# Design review: a nanobody against a Microbacterium nuclear transport factor 2 family protein

The target is a nuclear transport factor 2 family protein from Microbacterium.

Target sequence: MRVVVESLLAEQAALLRRGEVRALAARYSADAQIVHSGGVAAGRDEIEAVFAAQFAEGVVLESLNEVGRGDDCVNYRAVLTVGGARIAVAGTFVLRDGEIWRHTTIVTTDS

Starting nanobody, numbered sequentially along the chain: DVQLQASGGGSVQAGGSLRLSCVASQNISNFYMMGWYRQVPGSQRERVALILIDVPIYAGSVEGRFTISRDNAKNSIYLQMNNLKPEDSAVYYCRAYKRGSYWGQGTQVTVSS

Co-folded model of the target and the binder:
């Protein structure tokens, strides 16, 4: 199924909440990257491993809100919880050919 | 494959301290999550402490007593364990995530009353 900016975040949140690790990774292009504060997950296998790790460790998506949108990109803020801790992040999804091509995220101080 | 080598276990009296070390065979700067787990015979491994990206997270039973840290220059993560209790006795394992999940060999911690 093709990824589009209009439903990107709603579908991402639904898959994250269900722990649909393979389905999450399938939304990314074969040459996609998740660039985060600790490094880079490159390609679908590494991206699947990021989501598998989050699910295995009980990371829960508390909120995922759009803060800006272009024709092929979406800026968001999210809150994750794990073991009673809250982690605030901001990020961007960039789409190409109906797939997520680049995904950036950074831990913020805004809870 | 990433190999993890845990060390620093031992026997201490209650109230004592130990520092566990876990050295990775590769650069850890790109690891998404790393952590410490422990296991008592007959039970499942339980999470003790986790670094998610660069945020430390602790089990409630160890919060305030244990500190997880990372030293990228030494490809190592650590668990500083203070004010140890007999219920902290277990085999401790380090774990890391990159292209899959990797476990270190366990290191035994024994805390006497």
């Amino acid at each position: 199924m093709r990824v589009v900016v209009e439903s990107l975040l709603a579908e991402q949140a639904a898959l994250l909440r269900r722990g649909e690790v393979r389905a999450l990774a399938a939304r990314y292009s074969a040459d996609a990257q998740i660039v985060h504060s600790g490094g880079v997950a490159a390609g679908r296998d590494e991206i699947e491993a990021v989501f598998a790790a989050q699910f295995a460790e009980g990371v829960v998506l508390e909120s995922l809100n759009e803060v800006g949108r272009g024709d092929d990109c979406v800026n968001y803020r999210a809150v994750l919880t794990v073991g009673g801790a809250r982690i605030a992040v901001a990020g961007t999804f960039v789409l190409r050919d109906g797939e997520i091509w680049r995904h950036t995220t950074i831990v913020t101080t805004d809870s | 494959d990433v190999q993890l080598q845990a060390s620093g276990g031992g026997s201490v009296q209650a109230g004592g301290s130990l520092r566990l070390s876990c050295v990775a065979s590769q650069n850890i700067s790109n690891f998404y999550m790393m952590g410490w787990y422990r296991q008592v015979p007959g039970s499942q491994r339980e999470r003790v402490a986790l670094i998610l990206i660069d945020v430390p997270i602790y089990a409630g039973s160890v919060e305030g007593r244990f500190t997880i840290s990372r030293d990228n220059a030494k490809n190592s993560i650590y668990l500083q364990m203070n004010n140890l209790k007999p219920e902290d006795s277990a085999v401790y394992y380090c774990r890391a995530y990159k292209r899959g999940s990797y476990w270190g060999q366990g290191t035994q911690v024994t805390v006497s009353s």

All structures and binding effects described here are computed predictions, not measurements.

## Round 1: Y32W+I53T+Y97R

Once Y32W+I53T+Y97R is made, the predicted interaction is severely undermined. In the parent, here the starting design, binder Tyr32 hydrogen-bonds to target Gln54, binder Ile53 rests against target Ser37 and Val107, and binder Tyr97 hydrogen-bonds to target Glu57. The variant has no reliable pose, and with all three CDR loops changed, no single mutation can be blamed.

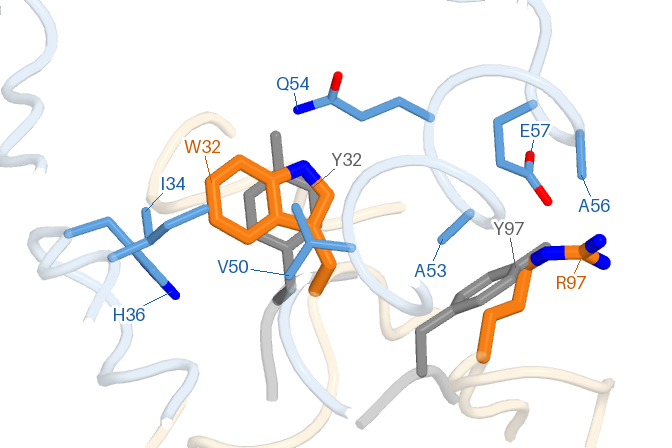
Y32W and Y97R near target His36, Gln54 and Glu57, with old side chains gray, new ones orange and target residues blue. Here and below, any dashes link polar atoms that lie close in one sampled model; the text counts only contacts that most of the models share.

## Round 2: Y32L+Y97L+G100F

With Y32L+Y97L+G100F, the binder likely ranks below the parent. Leucine cannot supply either tyrosine's hydrogen bond, and phenylalanine adds bulk in CDR3 where binder Gly100 only grazes target Ala49. Losing the two rings and their hydroxyls may be the cost, but the variant cannot be placed with confidence.

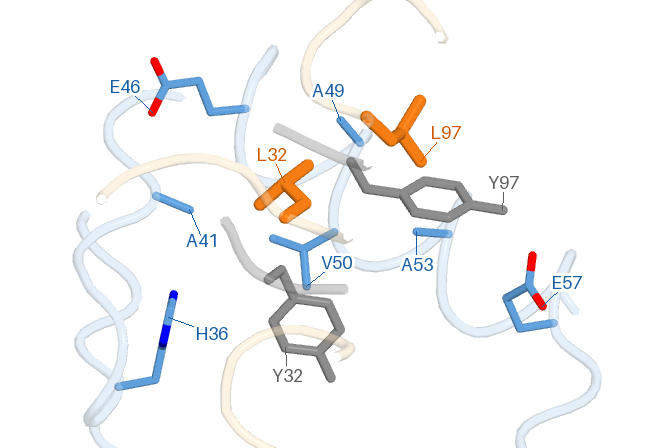
Y32L and Y97L near target His36, Val50, Ala53 and Glu57.

## Round 3: L50H+L52W+Y97L

The L50H+L52W+Y97L variant is predicted to bind far less avidly than the parent. In the parent's CDR2, Leu50 lies against target Glu57 and Leu52 against target Ile87. The new rings may fit poorly there, while Y97L removes a hydrogen bond to target Glu57. No dependable pose is available to separate these effects.

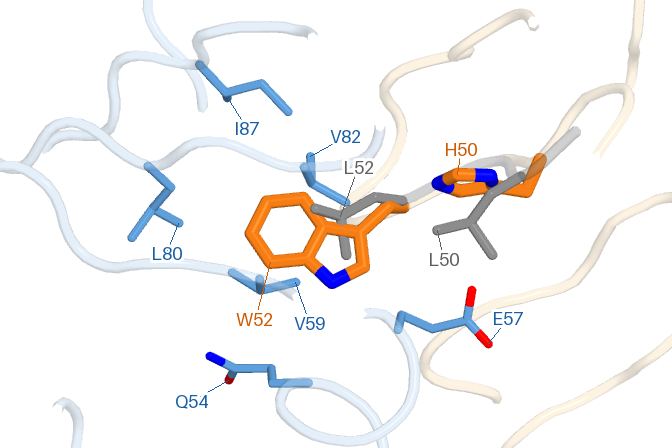
L52W and L50H near target Gln54, Glu57 and Ile87.

## Round 4: Y32V+I57F+K98R

Applied to the parent, Y32V+I57F+K98R is predicted to disfavor binding. Valine is probably too short to cover target His36, Val50 and Gln54 as binder Tyr32 does. Binder Ile57 meets target Val82 and Ala85, while binder Lys98 is peripheral. Where the replacements sit is uncertain.

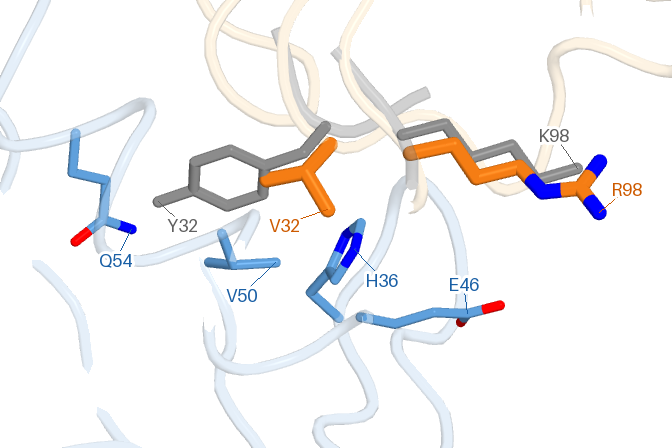
Y32V and K98R near target His36, Glu46, Val50 and Gln54.

## Round 5: N30H+L50Y

Once N30H+L50Y is made, the modelled interaction weakens. Binder Asn30 in CDR1 only brushes target Val40, so suspicion falls on the tyrosine, which may crowd the spot where binder Leu50 meets target Glu57. Without a trustworthy pose, this remains an inference.

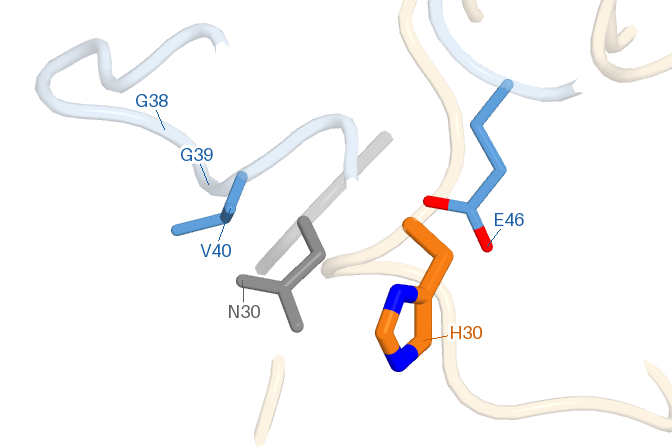
N30H near target Gly38, Gly39 and Val40.

## Round 6: L52Y+D54N+K98R

With L52Y+D54N+K98R, the binder likely ranks above the parent, and it becomes the new parent. Where binder Leu52 reaches only target Ile87, Tyr52 also lies against target Val59, Leu80 and Val82 and hydrogen-bonds to target Gln54. Binder Asn54 gains a hydrogen bond to the backbone of target Ser37, while binder Arg98 stays marginal. Fuller coverage of the hydrophobic patch is the likeliest benefit, though it is not isolated here.

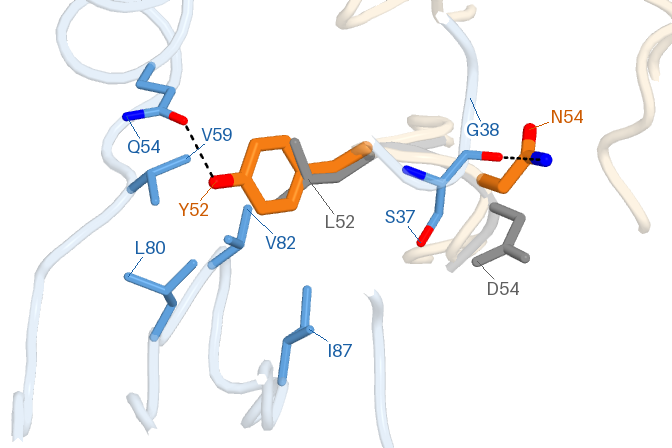
L52Y and D54N near target Ser37, Gln54, Val59, Leu80 and Ile87.

## Round 7: Y52N+N54L+Y97P

The Y52N+N54L+Y97P variant is expected to bind much less avidly than the parent. It gives up the binder's Tyr52 ring, the Asn54 bond to target Ser37 and the Tyr97 bond to target Glu57. Proline may also distort CDR3, but no clear pose emerges.

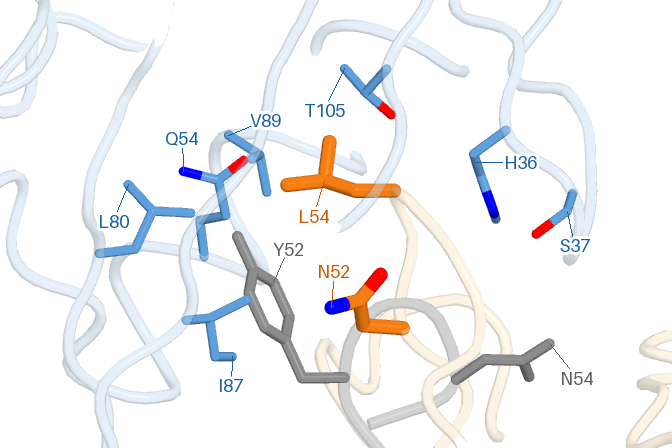
Y52N and N54L near target Ser37, Gln54, Leu80 and Ile87.

## Round 8: S29T+Y52Q

Applied to the parent, S29T+Y52Q strongly disfavors predicted binding. S29T is a conservative change at a position that only skims target Gly38 and Gly39. The variant's placement is unresolved, but the more plausible cause is a flexible, polar glutamine replacing the ring on the target's hydrophobic patch.

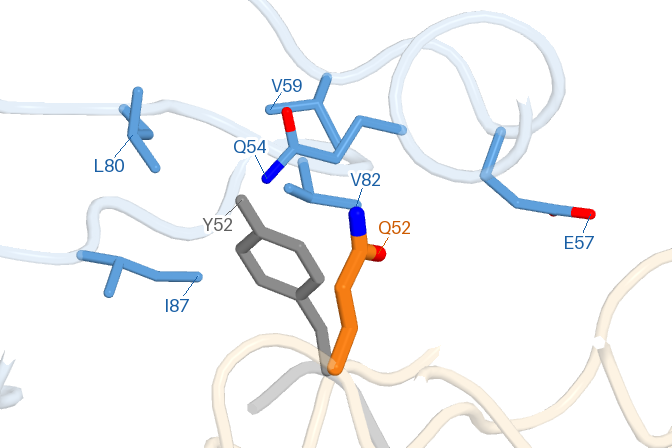
Y52Q near target Gln54, Val59, Leu80 and Ile87.

## Round 9: N54D+I57V+R99K

Once N54D+I57V+R99K is made, the predicted interaction is roughly preserved, and the parent stays. Binder Asp54 still hydrogen-bonds to target Ser37, and binder Val57 fits against target Val82, Gly83 and Ala85. Target Glu46 contacts binder Lys99 and gains a salt bridge to binder Arg98. These similar side chains appear to do equivalent work.

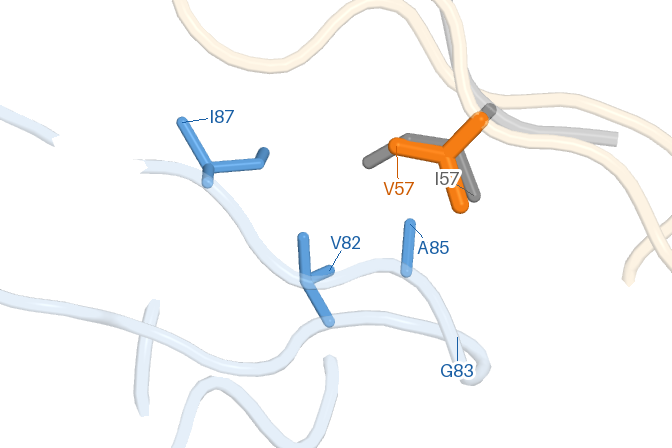
I57V near target Val82, Gly83 and Ala85.

## Round 10: Y52L+N54G+I57T

With Y52L+N54G+I57T, the binder likely ranks below the parent. Binder Leu52 keeps target Val82 and Ile87 but loses target Gln54, Val59 and Leu80. Binder Gly54 drops the bond to target Ser37, and binder Thr57 touches target Ala85 instead of Val82. A salt bridge from binder Arg98 to target Glu46 appears but does not seem to compensate.

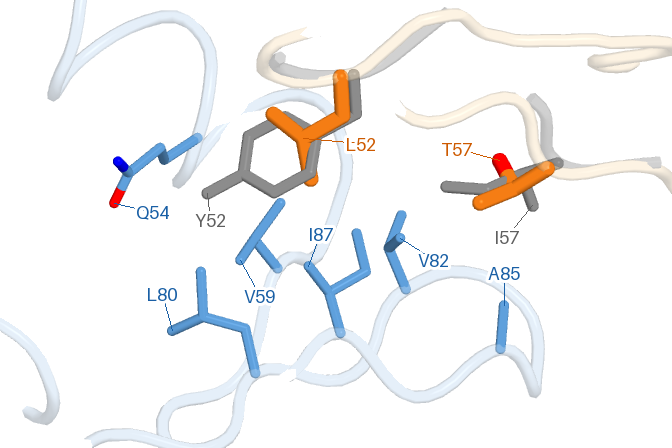
Y52L and I57T near target Val59, Leu80, Val82, Ala85 and Ile87.

## Round 11: Y52D+I53Y+R99L

The Y52D+I53Y+R99L variant is predicted to bind far less avidly than the parent. Aspartate would bring a charge to the hydrophobic patch, and tyrosine may be too large where binder Ile53 meets target His36 and Val107. Binder Arg99 has little contact to lose in this parent. No reliable pose confirms these readings.

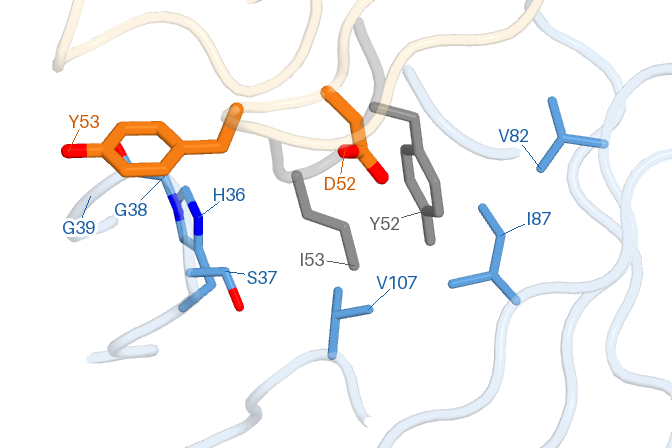
Y52D and I53Y, laid onto the parent's pose, near target His36, Val82, Ile87 and Val107.

## Round 12: Y52F+Y97W

Applied to the parent, Y52F+Y97W is predicted to be about binding-neutral, and it is not carried forward. Binder Phe52 still covers target Gln54, Val59, Leu80 and Ile87, and binder Trp97 still lies on target Ala53 and Glu57. Both tyrosine hydrogen bonds disappear, suggesting that the rings matter more than the hydroxyls, although a new salt bridge from binder Arg98 to target Glu46 may offset some loss.

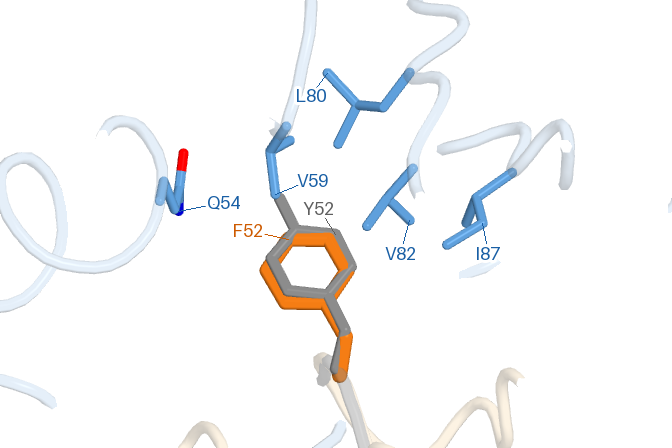
Y52F near target Gln54, Val59, Leu80 and Ile87.

## Round 13: M34F+I53M

Once M34F+I53M is made, the predicted interaction is strengthened, and the variant becomes the parent. Binder Met53 keeps target Val107 and trades target His36 for Val89, while binder Tyr52 loses target Val82. Binder position 34 has no lasting target contact before or after. Methionine's reach or an internal effect of phenylalanine could help, but the contacts do not settle it.

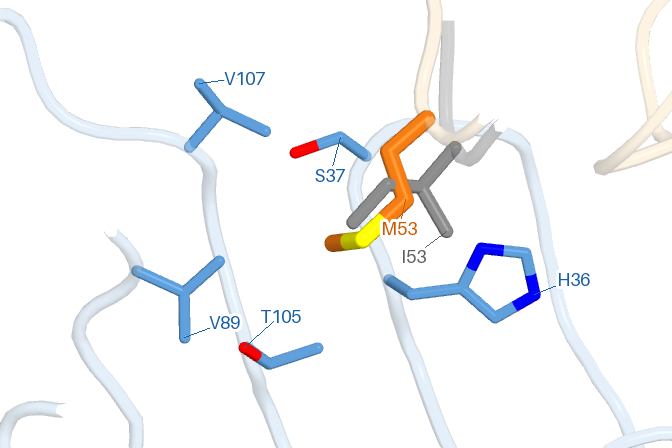
I53M near target His36, Val89 and Val107.

## Round 14: I28V+N30S+M53L

With I28V+N30S+M53L, the binder likely ranks above the parent, and all three mutations are kept. Binder Leu53 returns to target His36 and Val107, giving up target Val89. In CDR1, neither Val28 nor Ser30 holds a contact with the target. Leucine may simply fit better, but the contacts offer no clear explanation for the gain.

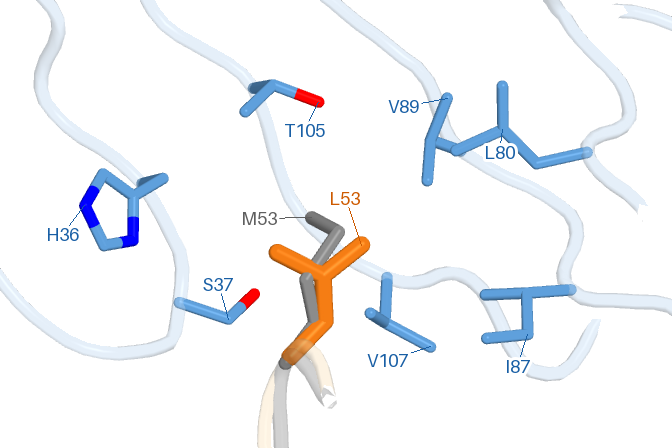
M53L near target His36, Val89 and Val107.

## Round 15: S29F+Y32N+L53M

The S29F+Y32N+L53M variant is expected to bind about as well as the parent, which is retained. Binder Asn32 keeps target His36 and Val50 but loses target Ala53 and Gln54. Binder Met53 touches only target Val107, and binder Phe29 makes no stable contact. Meanwhile, binder Phe31 settles against target Ala41, Glu46 and Ala49, which may make up for the missing tyrosine.

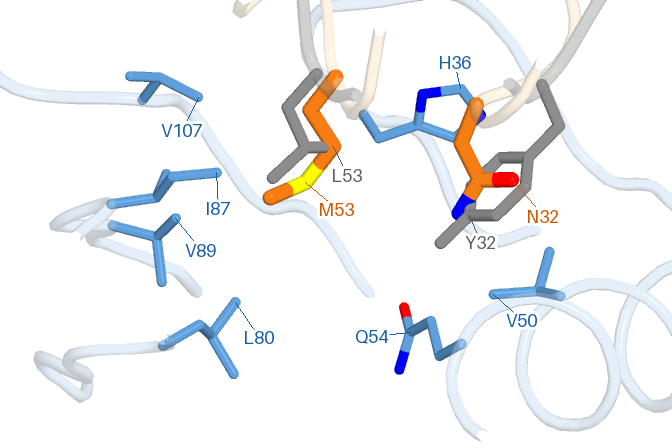
L53M and Y32N near target His36, Val50, Gln54 and Val107.

## Round 16: L50R+L53T+V55R

Applied to the parent, L50R+L53T+V55R is predicted to disfavor binding heavily. It replaces three aliphatic CDR2 residues: Leu50 beside target Glu57, Leu53 on target His36 and Val107, and Val55 on target Ile87 and Val107. The pose is uncertain, but polar and charged groups probably suit this largely nonpolar surface poorly, and target Glu57 already has two arginine partners.

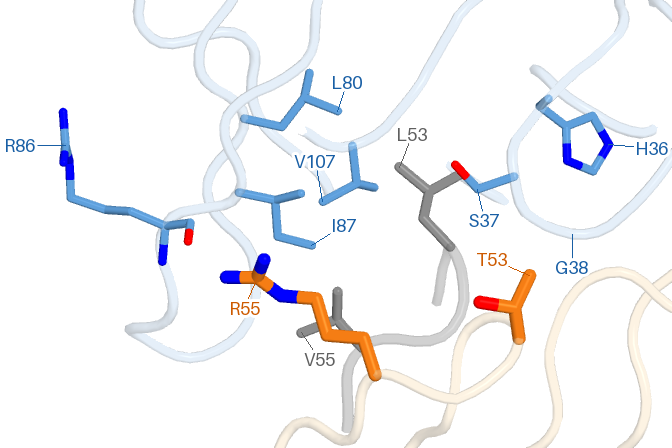
L53T and V55R, laid onto the parent's pose, near target His36, Arg86, Ile87 and Val107.

## Round 17: Y32I+Y52S+Y58E

Once Y32I+Y52S+Y58E is made, the modelled interaction is greatly undermined. Binder Ile32 reaches only target Ala49 and Val50, and binder Ser52 scarcely meets target Val59 and Ile87, so both hydrogen bonds to target Gln54 vanish. Binder Glu58 holds no contact. Binder Asn54 gains packing against target Ser37, but binder Tyr37 and Leu53 lose theirs against target Glu57 and Val107, respectively, suggesting a wider loosening.

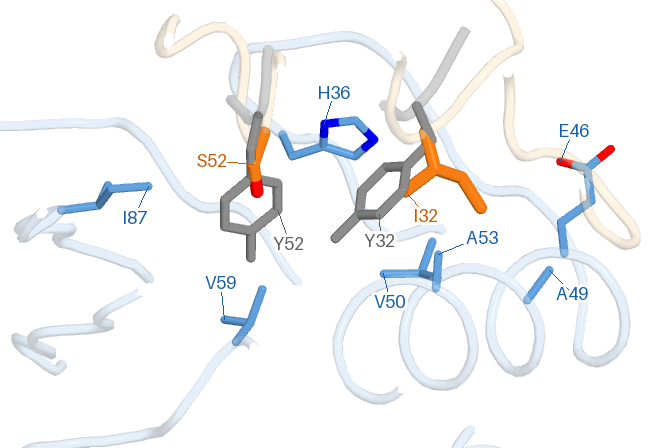
Y32I and Y52S near target Ala49, Val50, Val59 and Ile87.

## Accumulated mutations: I28V+N30S+M34F+L52Y+I53L+D54N+K98R

The best design comes from round 14 and builds on rounds 6 and 13. It is predicted to rank far above the start, with a confidently modelled interface.

Final sequence: DVQLQASGGGSVQAGGSLRLSCVASQNVSSFYMFGWYRQVPGSQRERVALIYLNVPIYAGSVEGRFTISRDNAKNSIYLQMNNLKPEDSAVYYCRAYRRGSYWGQGTQVTVSS

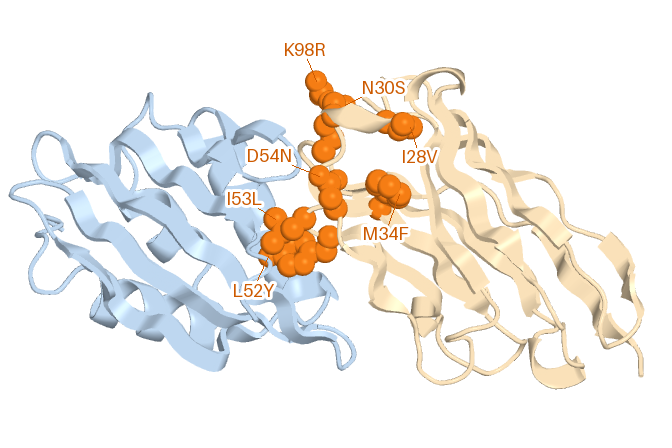
The final complex, with the target pale blue, the binder pale orange and side chains that differ from the start as orange spheres.

## What this target wants from a binder

The predictions most clearly favor tyrosine or phenylalanine at binder position 52, covering target Gln54, Val59, Leu80 and Ile87. Leucine covers less, and every variant with asparagine, glutamine, aspartate, serine or tryptophan there fares far worse, though always alongside other mutations. Nearby in CDR2, they favor a medium-sized hydrophobic residue at 53 (leucine in the best design), valine at 55, isoleucine or valine at 57, and a side chain at 54 that can hydrogen-bond to target Ser37.

The other apparent anchor is target Glu57. The binder surrounds it with salt bridges from Arg47 and Arg95, hydrogen bonds from Tyr37 and Tyr97, and packing from Met33 and Leu50. Tyr37 and Arg47 are framework residues, so this site extends beyond the loops. The predictions favor keeping binder Leu50 and an aromatic residue at 97; the other four are never mutated. At the edge, binder Arg99 pairs with target Glu46, and lysine appears acceptable there.

Binder Tyr32 is the safest choice against target His36, Val50 and Gln54, although asparagine is tolerated in one variant where binder Phe31 gains contacts. Overall, the predictions argue against polar or charged replacements on the hydrophobic face of CDR2, bulkier residues at binder position 50, and removing several interface rings at once.